Fitting a nanobody to a polyhydroxyalkanoic acid system protein

How does a binder cover an oily surface that has charged side chains scattered along it? Methionines and phenylalanines favor close nonpolar packing, while lysines, arginines and glutamates need water or a polar partner. This site offers both, mostly on helices, with a few residues from strands and a loop. It belongs to a polyhydroxyalkanoic acid system family protein from Oxalobacteraceae, and the sequence may be just one domain. All structures and binding effects here are computed, not measured.

Target: MAEIRIHQPHALTLDRARAAAQAMAERMASEFGASYAWEGDMLRFRQTGAQGTLALLDGEARLELELGGMMSAFASMIEEKLSRKMREIFTA

Starting nanobody: QVQLQESGGGLVQAGGSLRLSCTTSGLTSSINILSWFRQAPGEEREFVGAIDWGDGSTDYADSVKGRFTISRDNAKNTFYLQMNSLKTEDTAVYYCAALSFGSGRGVKPRLYWGQGTQVTVSS

In silico complex, binder last:
Amino acid sequence: MAEIRIHQPHALTLDRARAAAQAMAERMASEFGASYAWEGDMLRFRQTGAQGTLALLDGEARLELELGGMMSAFASMIEEKLSRKMREIFTA
Amino acid sequence: QVQLQESGGGLVQAGGSLRLSCTTSGLTSSINILSWFRQAPGEEREFVGAIDWGDGSTDYADSVKGRFTISRDNAKNTFYLQMNSLKTEDTAVYYCAALSFGSGRGVKPRLYWGQGTQVTVSS
């Protein structure tokens, strides 16, 4: 099992941060087949071999992801891609 | 359907080099991560390295960083593992694998395996 934790600072308004998170969730659903649901200001997402949350905090987006099974072997590559994507989405 | 076939394995002396090839077919428009794993007798299958088929970015296990390089030839649907400065500890069956993601909600990721190719590093 591997854990990924990404803390992405941002200066977005709540509305824009939420829109960015929604865009990321839609990409995760289309590209990785993940399902997602909002719980307040937190996205919860799930996929076979992966689950996690994206929390919208004051001035920061925090991604926590757990990878199990053979997915954990790809953790470094997944983390790099997610970090880059979060930076792109949350720093307009 | 996805098919993977390794080639290029063999016997090589320590300090030598060897290049493995993996030819792929059936990889669709899904996101695909192509990878090499290895398994020594009595051990679990171990990640060696991977390449994102789309953008060419790579990642490697610490035990092989600086010695092994993965590359791709998209026109030939083939990716490679160049192994340099080989050690006896690198002796294993090497497998190529593809982690393939489908489009749309609920489509599960699939991990496909080749049949493996033996690499033996003698001292």
């Amino acid at each position: 099992m591997a854990e990924i934790r990404i803390h992405q600072p941002h200066a977005l308004t709540l509305d824009r941060a939420r829109a960015a998170a929604q865009a990321m969730a839609e990409r995760m659903a289309s590209e990785f087949g993940a399902s997602y649901a909002w719980e307040g200001d937190m996205l919860r997402f799930r996929q076979t071999g992966a689950q996690g949350t994206l929390a919208l905090l004051d001035g920061e987006a925090r991604l926590e992801l757990e990878l199990g099974g053979m997915m954990s072997a790809f953790a470094s590559m997944i983390e790099e891609k997610l970090s880059r994507k979060m930076r792109e989405i949350f720093t307009a | 359907q996805v098919q993977l076939q390794e080639s290029g394995g063999g016997l090589v002396q320590a300090g030598g080099s060897l290049r493995l090839s993996c030819t792929t077919s059936g990889l669709t428009s899904s996101i695909n991560i192509l990878s090499w794993f290895r398994q020594a007798p009595g051990e679990e299958r171990e990640f060696v390295g991977a390449i994102d088929w789309g953008d060419g970015s790579t990642d490697y296990a610490d035990s092989v960083k600086g010695r092994f390089t993965i590359s791709r030839d998209n026109a030939k649907n083939t990716f490679y593992l160049q192994m340099n400065s080989l050690k006896t500890e690198d002796t294993a069956v090497y497998y190529c694998a593809a982690l393939s993601f489908g489009s749309g909600r609920g489509v599960k990721p699939r991990l496909y395996w080749g049949q493996g190719t033996q690499v033996t590093v003698s001292s």

Numbering runs sequentially along each chain, without an antibody scheme. Mutations are always in the binder, and each mutant is built on and compared with the running best. At the start, the binder's CDR1 and CDR2 loops meet target Phe74 and Met77, CDR2 aspartates pair with target Lys81, and the framework and CDR3 cover target Met70.

Q: What does p.Gly104Asn + p.Lys108Leu do in CDR3?

A: The pair is predicted to strengthen binding and becomes the running best. Lys108 only grazes target Gln47 and Thr48, whereas Leu108 settles against target Met28, Phase45's ring, Gln47 and Ala50, a largely nonpolar patch. Position 104 trades a backbone hydrogen bond to target Ser30 for one to Lys85. The pose also shifts, so this mutant alone cannot divide the credit.

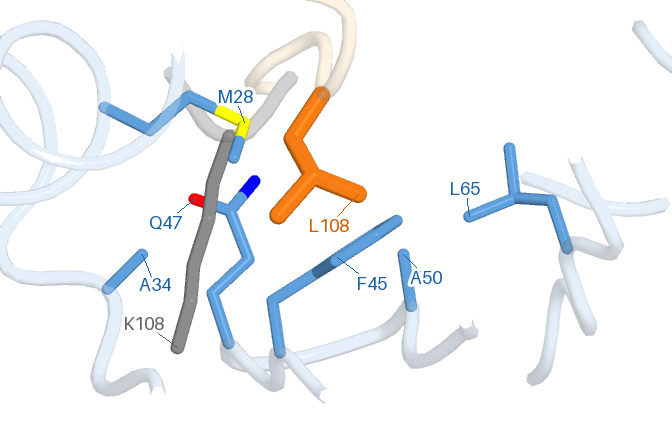
p.Lys108Leu near target Met28, Phe45, Gln47 and Ala50, with the old binder laid onto the new pose, the old side chain gray, the new one orange and target residues blue. These views use one predicted model apiece and draw its polar contacts as dashes; some don't hold up in repeat predictions, and the text doesn't count them.

Q: How does p.Phe101Tyr in CDR3 fare?

A: It is predicted to weaken binding and is dropped. Phe101 lies against target Ile78, Lys81, Leu82 and Lys85, but tyrosine keeps only the lysines. Binder Arg105 also loses its hydrogen bonds to the target backbone. In this setting, the added hydroxyl may draw the ring off its nonpolar neighbors.

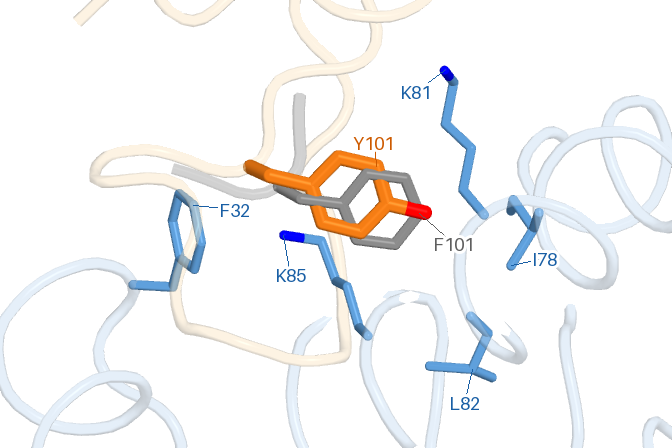
p.Phe101Tyr with target Ile78, Lys81, Leu82 and Lys85.

Q: What follows from p.Ser35Ala in CDR1?

A: Binding is predicted to strengthen, and Ala35 joins the running best. Alanine touches target Phe74 more lightly than serine does, but binder Phe47 now reaches that ring and binder Ile33 reaches target Ile78. Removing a hydroxyl beside an oily surface plausibly helps the neighbors settle.

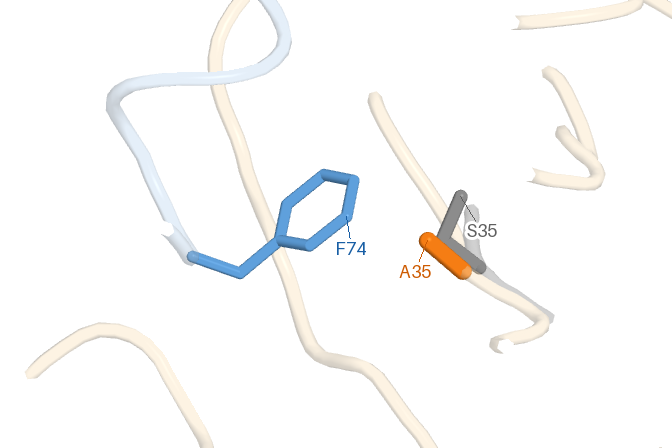
p.Ser35Ala beside target Phe74.

Q: What happens with p.Leu108Lys in CDR3?

A: This reversion is predicted to weaken binding greatly, so leucine stays. Lysine finds no lasting partner, the contacts with target Met28, Phe45, Gln47 and Ala50 vanish, and the pose shifts. Changed alone, position 108 clearly matters, probably because a charge is costly to bury in that patch.

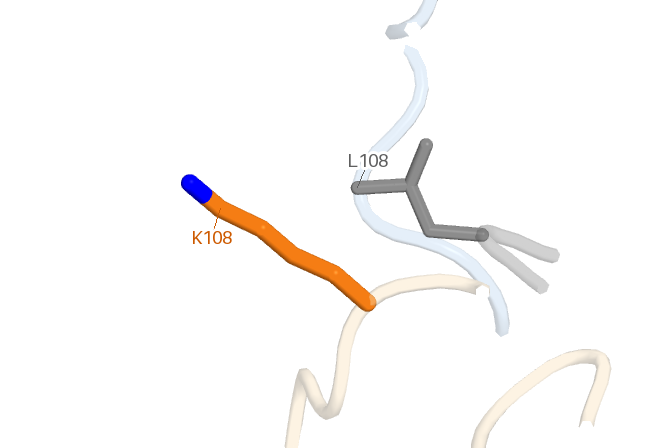
p.Leu108Lys, with the old binder laid onto the new pose and no target residues drawn.

Q: What is the effect of p.Val107Ile in CDR3?

A: Predicted binding is about the same, and valine remains. Both side chains rest on target Met24, Met28, Phe45, Leu63 and Leu82, so the pocket seems to accept an extra carbon without rewarding it.

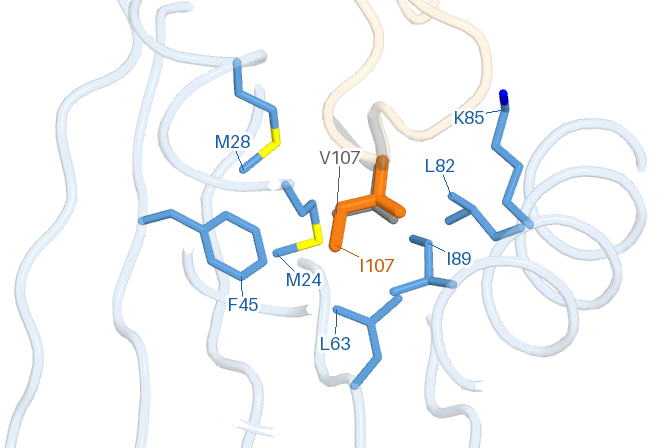
p.Val107Ile among target Met24, Met28, Phe45, Leu63 and Leu82.

Q: How does p.Phe101Tyr fare with Ala35 present?

A: It is predicted to weaken binding sharply and is set aside. The ring keeps target Leu82 and Lys85 but leaves Lys81, and the contacts that binder Ile33 and Phe47 gained with Ala35 disappear. Tyrosine may disturb packing well beyond its own position here.

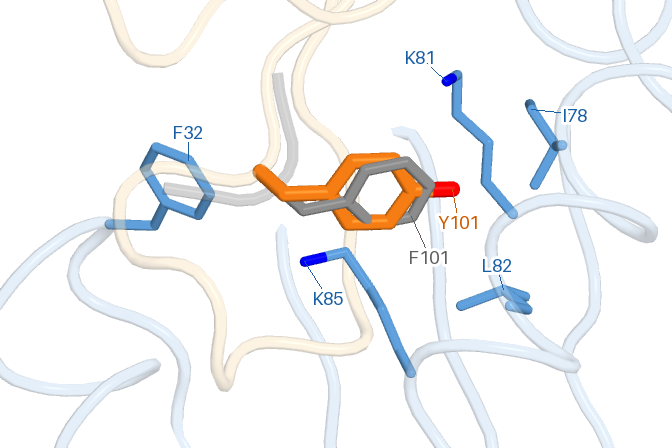
p.Phe101Tyr with target Lys81, Leu82 and Lys85.

Q: What does p.Ser57Trp do in CDR2?

A: It leaves predicted binding essentially unchanged and is not kept. Serine brushes target Met77 and tryptophan lies against it, but added contact does not always bring a benefit.

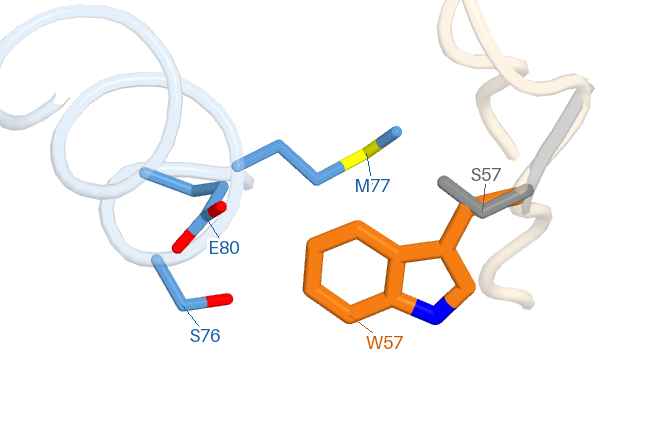
p.Ser57Trp near target Ser76, Met77 and Glu80.

Q: What comes of p.Ser100Tyr + p.Gly102Lys + p.Val107Ile in CDR3?

A: Together they are predicted to strengthen binding, and all three enter the running best. Ser100 and Gly102 hardly reach the target. Tyr100 now leans on target Phe32, and Lys102 lies along Glu31 and Phe32, putting a positive side chain near an acidic one. Ile107 keeps target Met24, Met28 and Leu82, exchanging Phe45 and Leu63 for Ile89. Since isoleucine alone is neutral, the other two probably contribute, though neither is isolated here.

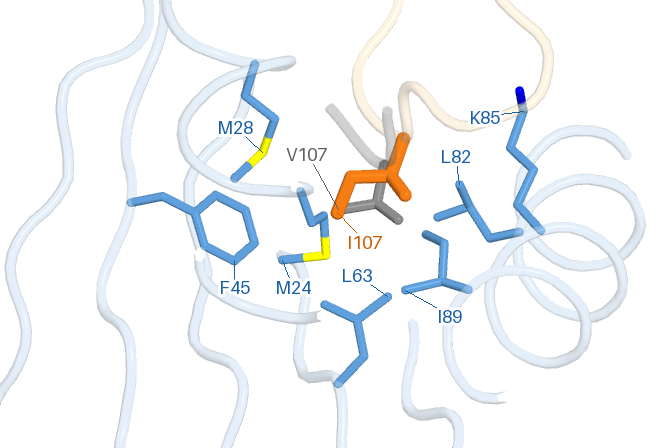
p.Val107Ile with target Met24, Met28, Leu82 and Ile89.

Q: How does p.Ser103Ala + p.Gly106Phe + p.Pro109Ile in CDR3 turn out?

A: The set is predicted to weaken binding markedly and is discarded. Ala103 cannot make serine's hydrogen bond to target Glu31. Phe106 reaches target Met24 but loses glycine's backbone bond to Lys85. Ile109 keeps proline's backbone bond to target Gln47 and adds Met71 and Ile78, while binder Leu108 slips off target Met28. The new packing apparently fails to repay these losses, but no single mutation can be blamed.

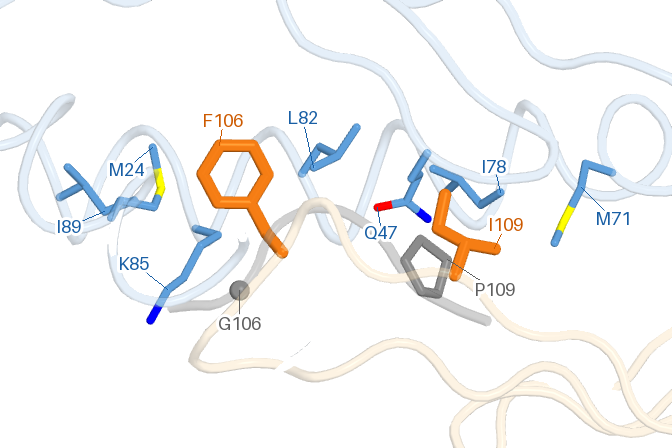
p.Gly106Phe and p.Pro109Ile with target Met24, Gln47, Met71, Ile78 and Lys85.

Q: What about p.Arg105Tyr + p.Gly106Ser + p.Pro109Gly in CDR3?

A: Binding is predicted to weaken, so the running best stands. Tyr105 stays on target Arg27 but gives up arginine's contact with Ile89 and its hydrogen bond to the Glu88 backbone. Positions 106 and 109 keep their backbone bonds, and Ser106 adds a hydrogen bond to target Glu31. The lost arginine contacts or a floppier loop without proline could be responsible.

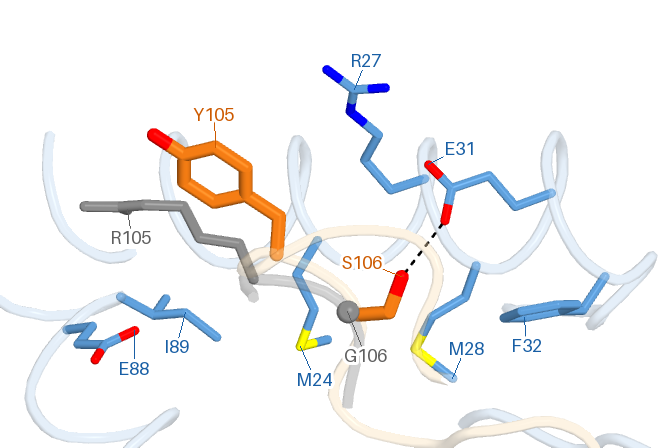
p.Arg105Tyr and p.Gly106Ser with target Arg27, Glu31, Glu88 and Ile89.

Q: How does p.Phe101Tyr fare alongside Tyr100, Lys102 and Ile107?

A: Here it is predicted to strengthen binding, and it is carried forward. Either ring lies against target Lys81 and Lys85, while binder Ser103 loses a backbone bond to Lys85, so the contacts do not explain the gain. Phe101 has already left target Leu82 in this background, which may make a hydroxyl easier to accommodate.

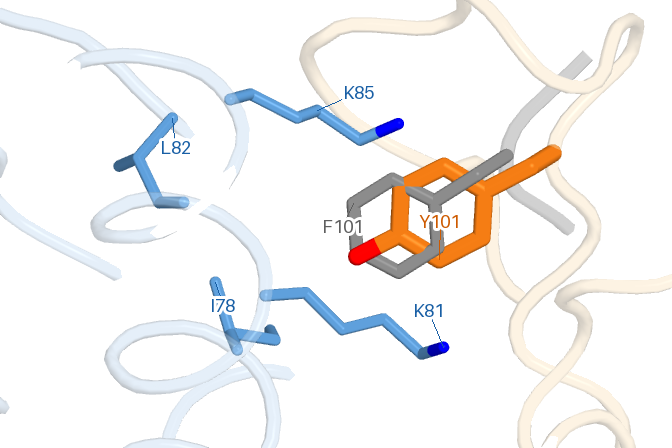
p.Phe101Tyr with target Ile78, Lys81, Leu82 and Lys85.

Q: What does p.Tyr100Phe do in CDR3?

A: Removing this hydroxyl is predicted to weaken binding, and tyrosine stays. Both rings meet target Phe32, so the contacts leave the preference unexplained.

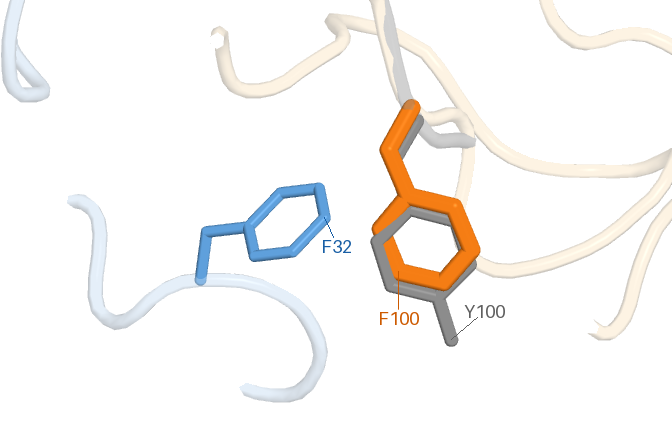
p.Tyr100Phe beside target Phe32.

Q: What is the result of p.Leu108Tyr in CDR3?

A: It is predicted to weaken binding severely and is rejected. Leucine nestles among target Met28, Phe45, Gln47 and Leu65, whereas the tyrosine mutant cannot be placed reliably. Taken with the lysine result, this suggests a pocket suited to a compact nonpolar side chain.

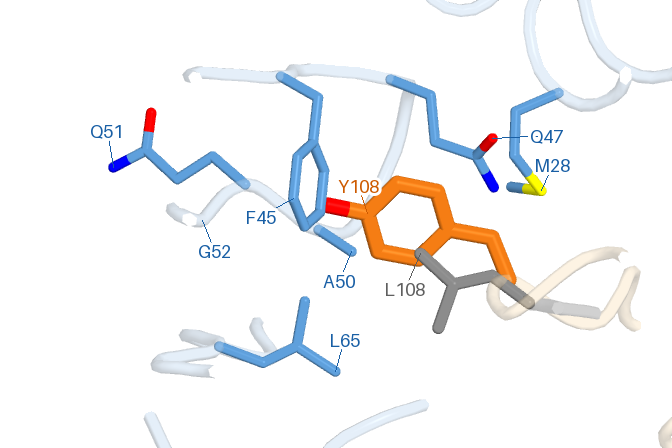
p.Leu108Tyr near target Met28, Phe45, Gln47 and Leu65.

Q: How does p.Tyr100Asn + p.Ile107Pro in CDR3 perform?

A: The pair is predicted to weaken binding greatly and is not kept. The complex becomes too uncertain to assign contacts. Asparagine removes the ring that meets target Phe32, and proline constrains the backbone where isoleucine meets target Met24 and Met28. Either could be costly.

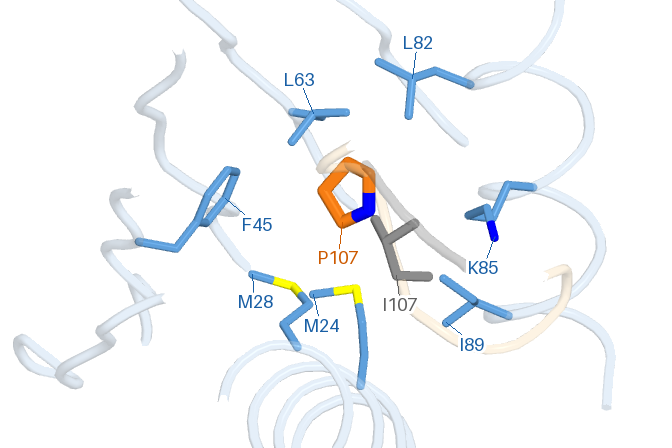
p.Ile107Pro near target Met24, Met28, Phe45 and Leu82.

Q: What happens with p.Leu99Gly + p.Gly106Pro in CDR3?

A: Binding is predicted to weaken steeply, and both mutations are dropped. No dependable pose emerges. Glycine removes the side chain that covers target Phe74 and Ile78. Proline, rigid and lacking an amide hydrogen, may upset the backbone that bonds to target Lys85. The two effects cannot be separated.

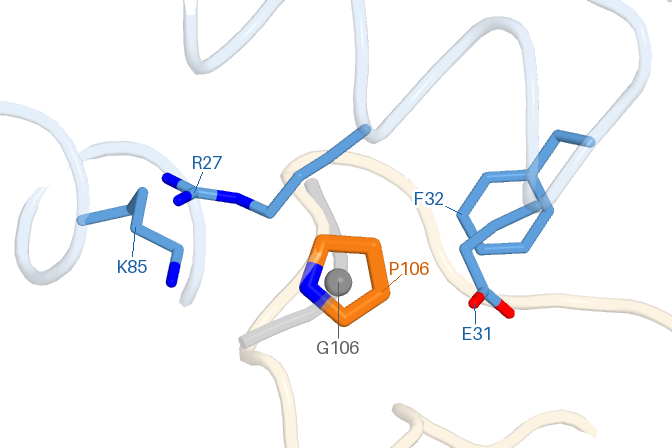
p.Gly106Pro near target Arg27, Glu31, Phe32 and Lys85.

Q: What does p.Ile107Gln do in CDR3?

A: It is predicted to weaken binding drastically, so isoleucine remains. Ile107 sits against target Met24 and Met28, while the glutamine mutant has no trustworthy placement. Valine and isoleucine both serve here, so the likely trouble is a polar amide in an oily pocket.

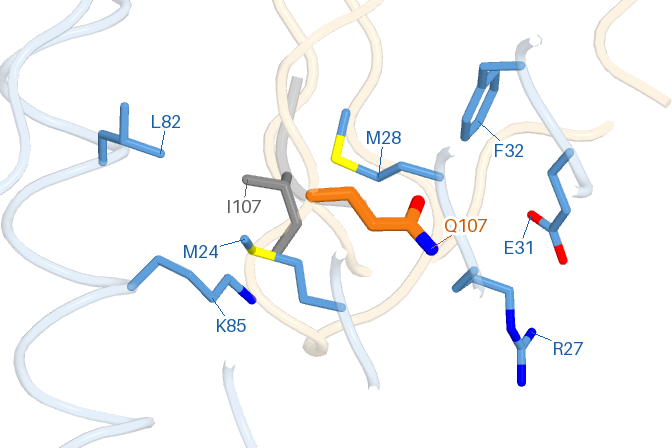
p.Ile107Gln near target Met24, Met28 and Leu82.

Q: How does p.Tyr101Leu in CDR3 fare?

A: It is predicted to weaken binding considerably and is left out. Leucine keeps target Lys81 but swaps Lys85 for Leu82. Binder Ile31 and Asn104 lose their backbone bonds to those lysines, although binder Ser103 regains one. A flat ring may support the lysine side chains better than a branched one does.

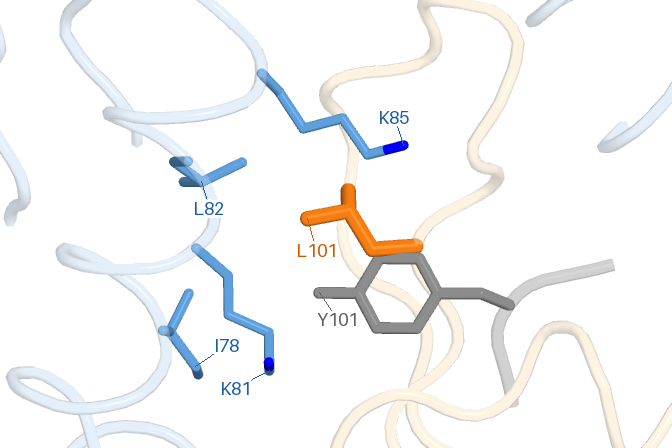
p.Tyr101Leu with target Ile78, Lys81, Leu82 and Lys85.

The overall best carries p.Ser35Ala + p.Ser100Tyr + p.Phe101Tyr + p.Gly102Lys + p.Gly104Asn + p.Val107Ile + p.Lys108Leu. It is predicted to bind far more strongly than the start, with a confidently modelled interface.

Final nanobody: QVQLQESGGGLVQAGGSLRLSCTTSGLTSSINILAWFRQAPGEEREFVGAIDWGDGSTDYADSVKGRFTISRDNAKNTFYLQMNSLKTEDTAVYYCAALYYKSNRGILPRLYWGQGTQVTVSS

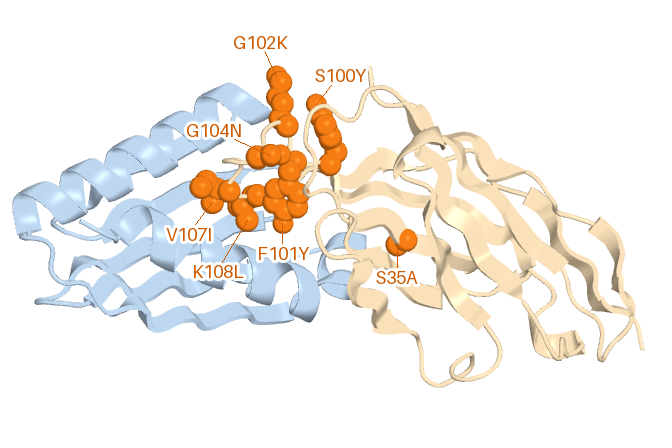
The whole final complex, with the target pale blue, the binder pale orange and side chains that differ from the start as orange spheres.

For this target, the predictions favor compact nonpolar anchors in CDR3: valine or isoleucine at binder position 107 against target Met24 and Met28, and leucine at 108 against target Met28, Phe45 and Leu65. Binder Ile33, Phe37, Leu99, Leu111 and Trp113 cover the oily stretch from target Met70 to Ile78, where alanine is preferred to serine at binder position 35.

Around these anchors, they favor tyrosine at binder position 100 against target Phe32 and a ring at 101 against target Lys81 and Lys85, with tyrosine preferred there only once the neighboring residues have changed. The final model also pairs binder Asp52 and Asp55 with target Lys81 and Arg84, sets binder Lys102 and Ser103 by target Glu31, and bonds the CDR3 backbone to target Lys85 and Gln47.

The predictions argue against glutamine at binder position 107, lysine or tyrosine at 108, and leucine at 101. Replacing Gly106 or Pro109, or putting proline at 107, also looks risky, though those mutations appear only in combinations.